User: The target is the outer membrane protein chaperone from Sutterellaceae.

Target sequence: MKKNVFTKAILAATAAVAIACTSPAYAAPDAAPKIGVVSLERVLHDSAPAKAATEKLQKEFARRKADIDKQAADFKARADAFQKNAPAMSQNQRLNEQRDLAEAERALNREQRAFREELGQRQNEEIQIVIARANQVIQDLARRENYDLIVQDAVYVSPRVDITDKVLKALK

Starting nanobody, numbered sequentially along the chain: EVQLQASGGGLVQAGGSLRLSCAASRSISGFNFAGWYRQAPGKQRELVASILRLGVTIYPDSVKGRFAISRDNAENTVYLQMNSLKPEDTAVYYCNTEARDGTQFWGQGTQVTVSS

Here is the predicted structure of the unmutated complex.
Amino acid sequence: MKKNVFTKAILAATAAVAIACTSPAYAAPDAAPKIGVVSLERVLHDSAPAKAATEKLQKEFARRKADIDKQAADFKARADAFQKNAPAMSQNQRLNEQRDLAEAERALNREQRAFREELGQRQNEEIQIVIARANQVIQDLARRENYDLIVQDAVYVSPRVDITDKVLKALK
Amino acid sequence: EVQLQASGGGLVQAGGSLRLSCAASRSISGFNFAGWYRQAPGKQRELVASILRLGVTIYPDSVKGRFAISRDNAENTVYLQMNSLKPEDTAVYYCNTEARDGTQFWGQGTQVTVSS
């Protein structure tokens, strides 16, 4: 019965190949990914490293802020004195003092602008340090608890996937 | 593109209080600064309060202890609580913010008038 054995062998091979070729879309429906969501803003507001960075910036810029505040007070006092004394001044004295006040005001404004720019730059540097520490903690958490994905800044976050409090607690 | 809308100004007697609000058209929580400036007639615009992304607050001595800046990131809003107002606080108040690239956005002003 050579044809029956040959026909069975061909059908078995064809069925095996067809099954292998037609099964690429087999899903594992119970293999849902484990996802966590972290609020970067809460990390930057509530974490111990973020609070330490805030204190560091305040200390670093405290003297320069005090110097700017003194310059502002001195300018105001000079401007007020000019307003009171101008009627008794000569025309040349008034013109010279007006010019000097305008120059002082422009210098104060430049100093205030430079302070904001430098503080902003230093803030961004400190934020990157906090983020780098948070990312290490997040990666350690992901490995220990078998997260497949951890994202930042989602449009919607259910309480079940929000891991921000775990991250905050690990950031000491 | 960020649009800022300032509100809450008005006429108040000396010693009174006002709360200014600055509503942003989108989230500004990741921005470098948000703040309030004021400009009286014939004077240059001056900083009144600033809040950094990390929450550092900055006040000039002229308003220290009387004014408080805060923000509500869920509402995309920055507030200025002004207490113990003086006639010298009379000005147009402007809110602003600075994006991370240094681009600044400004709101339209709100008038604050403090009568003696």

Advisor: Every structure and effect described here comes from computed predictions of the interface, not from measurement.

User: The first variant is R53H/Y59R, in the binder's CDR2. R53 touches target I127 and makes a backbone hydrogen bond to target Q123, while Y59 makes one to target K65. What happens?

Advisor: Predicted affinity is much lower, so the starting design stays. The binder sits differently, with H53 at target E105 and R106, and R59 at target Q83. The pair probably destabilizes the original fit, though neither replacement can be singled out.

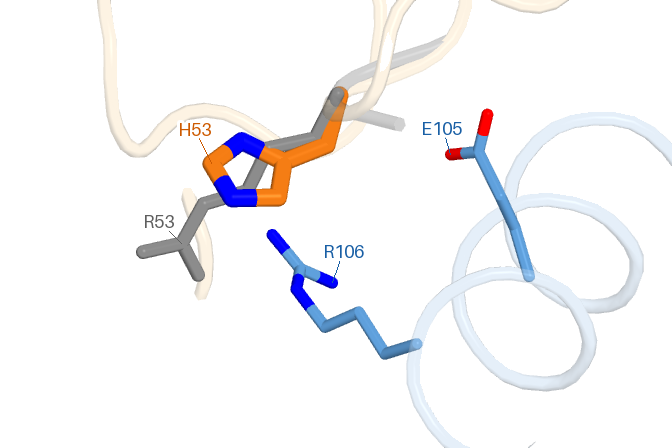
R53H near target E105 and R106, with the old binder laid onto the new pose (old side chain gray, new one orange, target residues blue). Each close-up shows one of several predicted models, with close polar atoms joined by dashes; the text follows the consensus of the predictions, so the two can differ.

User: What about R53L/G55H? R53 again starts at target Q123 and I127, and G55 has no steady target contact.

Advisor: This is computed to be favorable and becomes the best design so far. L53 keeps both partners and adds target L44, while H55 meets target H45. In the binder's CDR3, N96 and E98 gain a hydrogen bond and a salt bridge, respectively, to target R116, and R100 bonds to target N124. Leucine plausibly suits its nonpolar neighbors, but the histidine could matter as much.

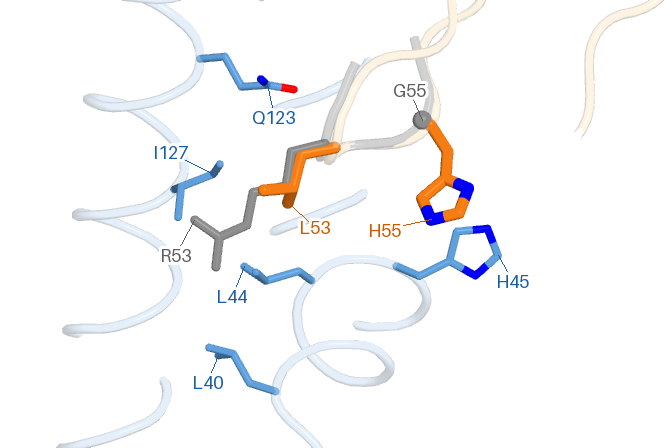
R53L/G55H with target L40, L44, H45, Q123 and I127.

User: Building on that, how does L52Y fare? Binder L52 rests against target L119 and Q123.

Advisor: It is expected to enhance affinity and is carried forward. Y52 has the same partners, but binder S29 now reaches target E41, V56 reaches target L57, and I58 reaches target F115. Binder F33 leaves target L119 and G120, and N96 loses its bond. The larger ring may settle the loop more snugly against the target.

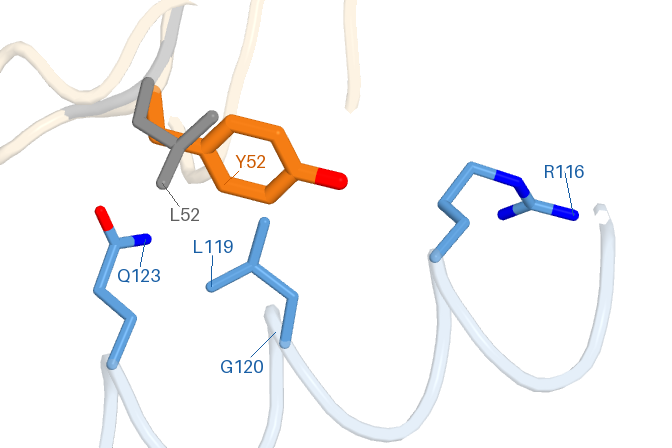
L52Y with target R116, L119, G120 and Q123.

User: And Y52T, shrinking the side chain that lies on target L119 and Q123?

Advisor: It underperforms in silico, so Y52 stays. T52 touches target L119 and hydrogen-bonds to Q123, but binder I58 loses target L119 and R100 loses target N124. A small polar group apparently cannot make up for the ring's broad surface.

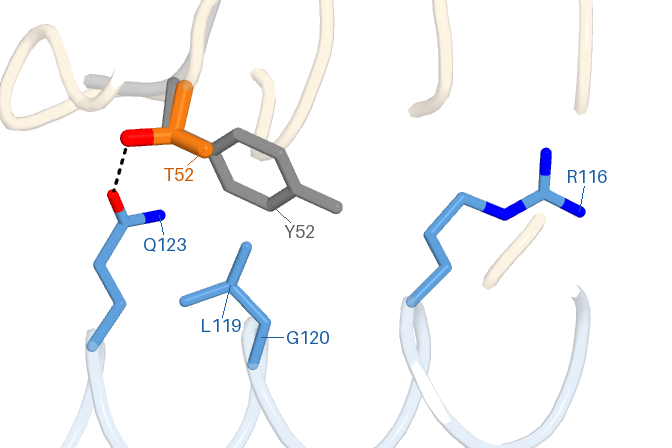
Y52T with target R116, L119, G120 and Q123.

User: Next is L53R/I58F. Binder L53 touches target L44 and I127, with backbone bonds to H45 and Q123. Binder I58 lies against target K65, F115 and L119.

Advisor: The pair is predicted to be tolerated, with little net change, and the best design so far stands. R53 retains target Q123 and I127, and F58 keeps the isoleucine's partners. Binder K43 and Q44 gain contact with target D80, while binder N32 and Y59 lose backbone bonds. The replacements could each be neutral, or they could offset one another.

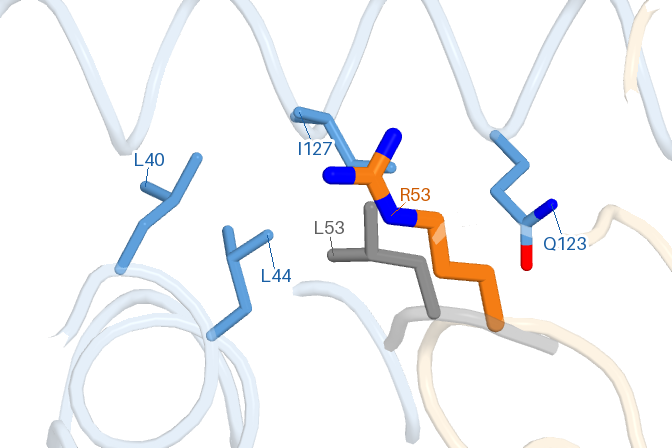
L53R with target L40, L44, Q123 and I127.

User: Starting from those same residues and contacts, what does L53N/I58L do?

Advisor: It is predicted to be severely damaging and is dropped. N53 stays by target Q123 and I127 but loses L44 and H45, and L58 no longer reaches target L119. A short polar amide may suit the nonpolar patch poorly, and leucine's different branching may loosen the fit at 58.

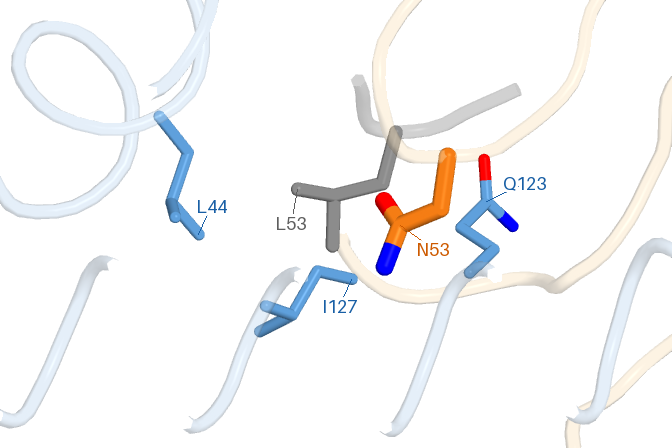
L53N with target L44, Q123 and I127.

User: How about Y52G/V56L? Y52 contacts target L119 and Q123, and V56 sits among target T54, L57 and Q58.

Advisor: Predicted affinity is lower, and neither replacement is kept. G52 only grazes target Q123, L56 trades target L57 for L119, and binder L54 loses its backbone bond to target Q123. Glycine probably leaves a gap and a floppier loop, while leucine may be too long for the valine's niche.

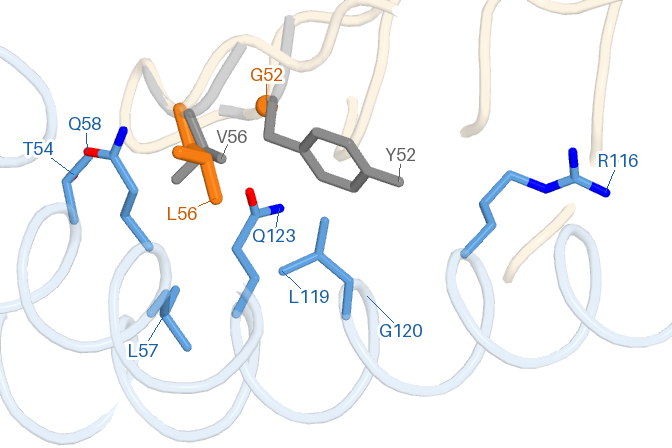
Y52G/V56L with target T54, L57, Q58, R116, L119, G120 and Q123.

User: In CDR1, binder N32 has a backbone hydrogen bond to target Q123. What comes of N32Y?

Advisor: It is expected to reduce affinity sharply, so N32 remains. Y32 keeps that bond and touches target G120. Binder S29 loses target E41 and L53 loses target L44, yet contacts form with target Q58 and R116. These mixed changes do not explain so large a drop.

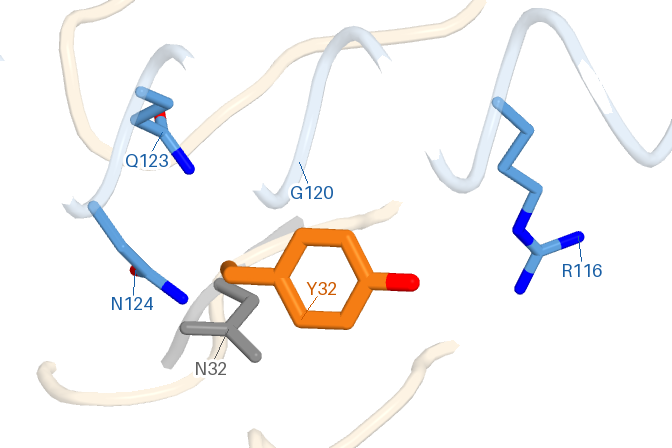
N32Y with target R116, G120, Q123 and N124.

User: What about Y59F, where the binder's tyrosine makes a backbone bond to target K65?

Advisor: Predicted affinity is essentially unchanged, and the best design so far keeps Y59. F59 makes the same backbone bond, which suggests that the hydroxyl contributes little.

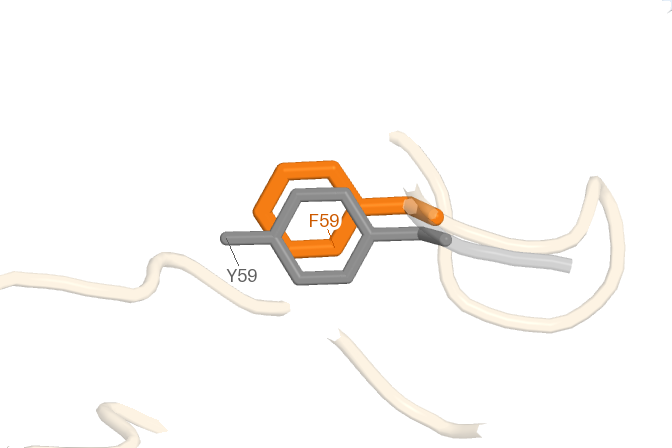
Y59F, with no target residue close enough to be drawn.

User: Consider Y52F/I58L. Y52 lies on target L119 and Q123, and I58 on target K65, F115 and L119.

Advisor: This is computed to be strongly unfavorable and is set aside. F52 adds target R116 and G120 to its contacts, while L58 again misses target L119. Both variants containing I58L fare badly, which casts suspicion on it, although losing the hydroxyl at 52 could also contribute.

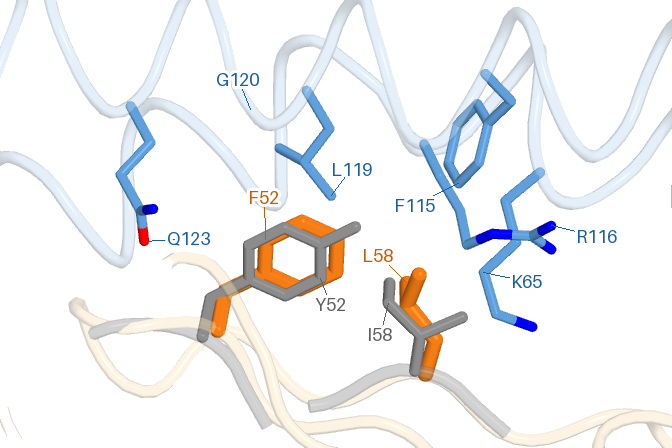
Y52F/I58L with target K65, F115, R116, L119, G120 and Q123.

User: And F33Y/V56Y? F33, in CDR1, leans on target R116, and V56 touches target T54, L57 and Q58.

Advisor: In silico, it underperforms the best design so far and is not kept. Y33 still meets target R116, whereas Y56 keeps target Q58 but gives up T54 and L57 for L119. As with leucine there, a larger side chain seems unable to fit against target L57, though F33Y may share the blame.

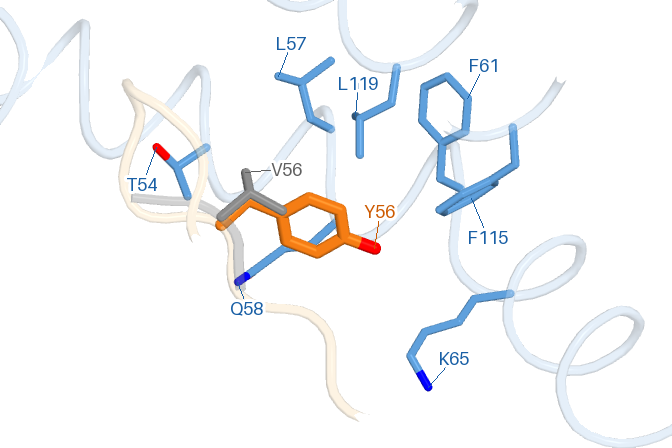
V56Y with target T54, L57, Q58, F61, K65, F115 and L119.

User: What happens with L54Y/Y59T? Binder L54 touches target Q123 and I127 and has backbone bonds to target T54 and Q123. Y59 has its backbone bond to target K65.

Advisor: Predicted affinity is far lower, and the variant is discarded. The binder cannot be placed reliably, so there are no new contacts to interpret. Tyrosine might be too bulky at 54, or threonine might support the loop poorly at 59.

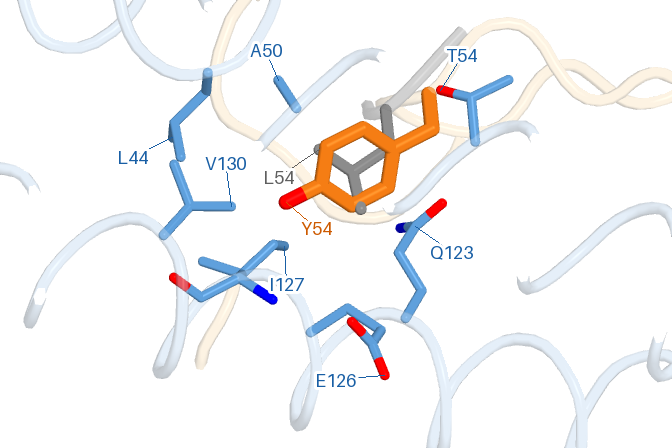
L54Y with target L44, A50, T54, Q123, E126, I127 and V130.

User: How does I58Y/Y59G do? Both binder residues engage target K65, and I58 also contacts target F115 and L119.

Advisor: The pair is predicted to be highly damaging and is not adopted. No dependable binding arrangement emerges. A hydroxyl could be costly among nonpolar neighbors, and glycine could loosen the strand, but both ideas are conjecture.

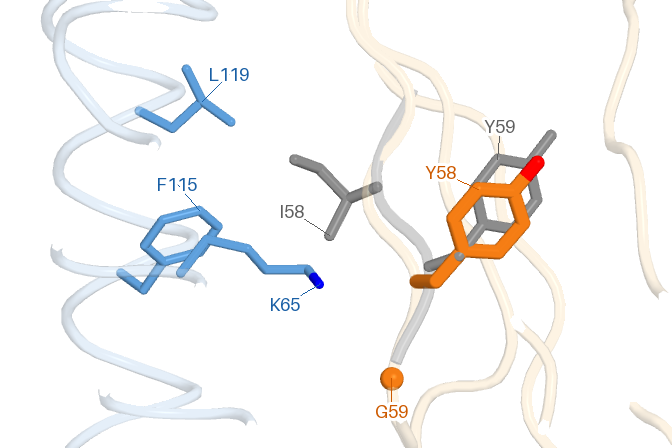
I58Y/Y59G laid onto the earlier design's pose, with target K65, F115 and L119.

User: What about L54A alone, trimming the binder leucine that touches target Q123 and I127?

Advisor: This is expected to reduce affinity greatly, so L54 stays. The prediction no longer settles on a trustworthy complex. Alanine could still make backbone bonds, so the leucine side chain itself appears essential, probably as a nonpolar anchor between the target's helices.

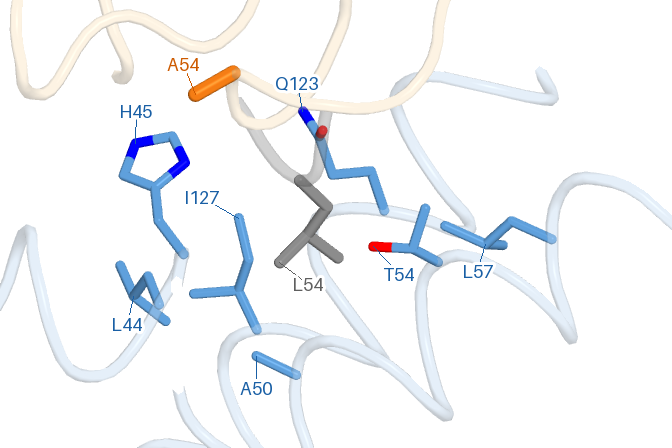
L54A laid onto the earlier design's pose, with target L44, H45, A50, T54, L57, Q123 and I127.

User: Then Y52H/Y59V? Y52 rests on target L119 and Q123, and Y59 has the backbone bond to target K65.

Advisor: It underperforms by a wide margin in silico, and both tyrosines are retained. The binder's position is too uncertain for contacts to explain why. Every variant with a nonaromatic residue at 59 fares badly, hinting that the ring supports the binder's local shape, but each also carries another replacement.

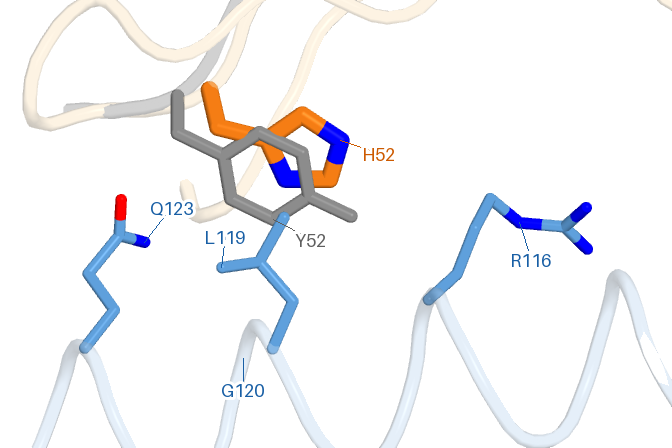
Y52H with target R116, L119, G120 and Q123.

User: What does T57I/I58F do? Binder T57 only brushes target Q58, while binder I58 touches target K65, F115 and L119.

Advisor: The pair is predicted to be advantageous and becomes the best design so far. I57 makes a backbone hydrogen bond to target Q58, and F58 adds target F61 to the earlier partners. Binder K43, Q44 and N96 gain target Q83, F75 and R116, respectively, though some contacts lapse, including Y52 with target Q123. The new ring plausibly suits the target's phenylalanines, and isoleucine may steady the strand. Since I58F brings no net gain alongside L53R, it cannot take the credit alone.

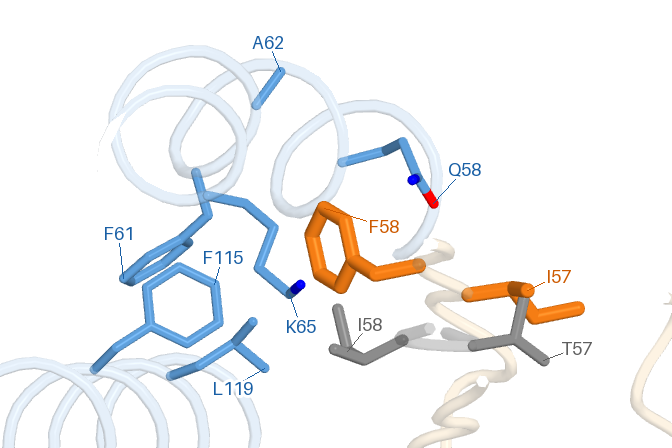
T57I/I58F with target Q58, F61, A62, K65, F115 and L119.

User: On that design, how does V56Y fare by itself? V56 still sits among target T54, L57 and Q58.

Advisor: It is computed to be very unfavorable, so V56 stays. No reliable placement of the binder is found. With the earlier leucine and tyrosine variants at 56, this suggests a site with room only for a compact side chain.

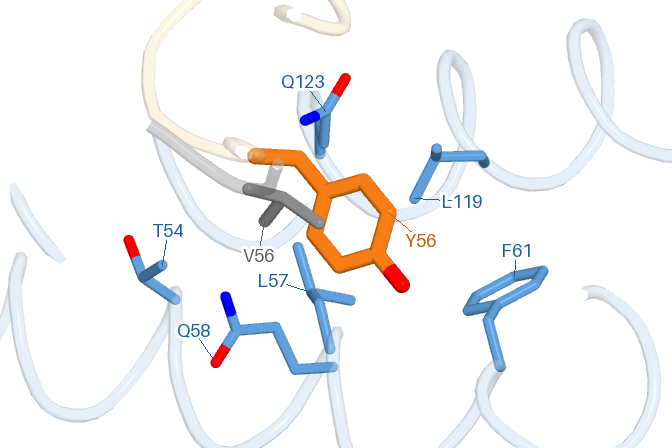
V56Y with target T54, L57, Q58, F61, L119 and Q123.

User: Which design is best overall, and what does this target want from a binder?

Advisor: The best carries L52Y/R53L/G55H/T57I/I58F. Its predicted affinity is much higher than that of the start, and its interface is modelled with confidence.

Final sequence: EVQLQASGGGLVQAGGSLRLSCAASRSISGFNFAGWYRQAPGKQRELVASIYLLHVIFYPDSVKGRFAISRDNAENTVYLQMNSLKPEDTAVYYCNTEARDGTQFWGQGTQVTVSS

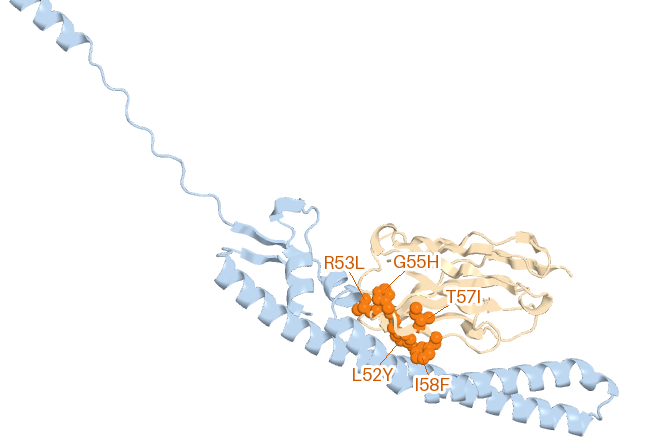
The whole final complex, target pale blue and binder pale orange, with side chains that differ from the start as orange spheres.

The predictions favor a largely nonpolar CDR2 laid against the target's helices and held by backbone hydrogen bonds to target T54, Q58 and Q123. Single replacements give the clearest preferences: leucine at binder position 54 against target I127, compact valine at 56 against target L57, tyrosine at 52 over target L119, and asparagine rather than tyrosine at 32.

Paired replacements support leucine at 53, histidine at 55 beside target H45, isoleucine at 57, and phenylalanine at 58 by target F61 and F115. Around this core, binder E98 and K43 form modelled salt bridges with target R116 and D80, though no variant tests them.

The predictions disfavor trimming 54, enlarging 56 or putting a small residue at 52. Less certainly, they also argue against leucine at 58 and against losing the aromatic ring at 59.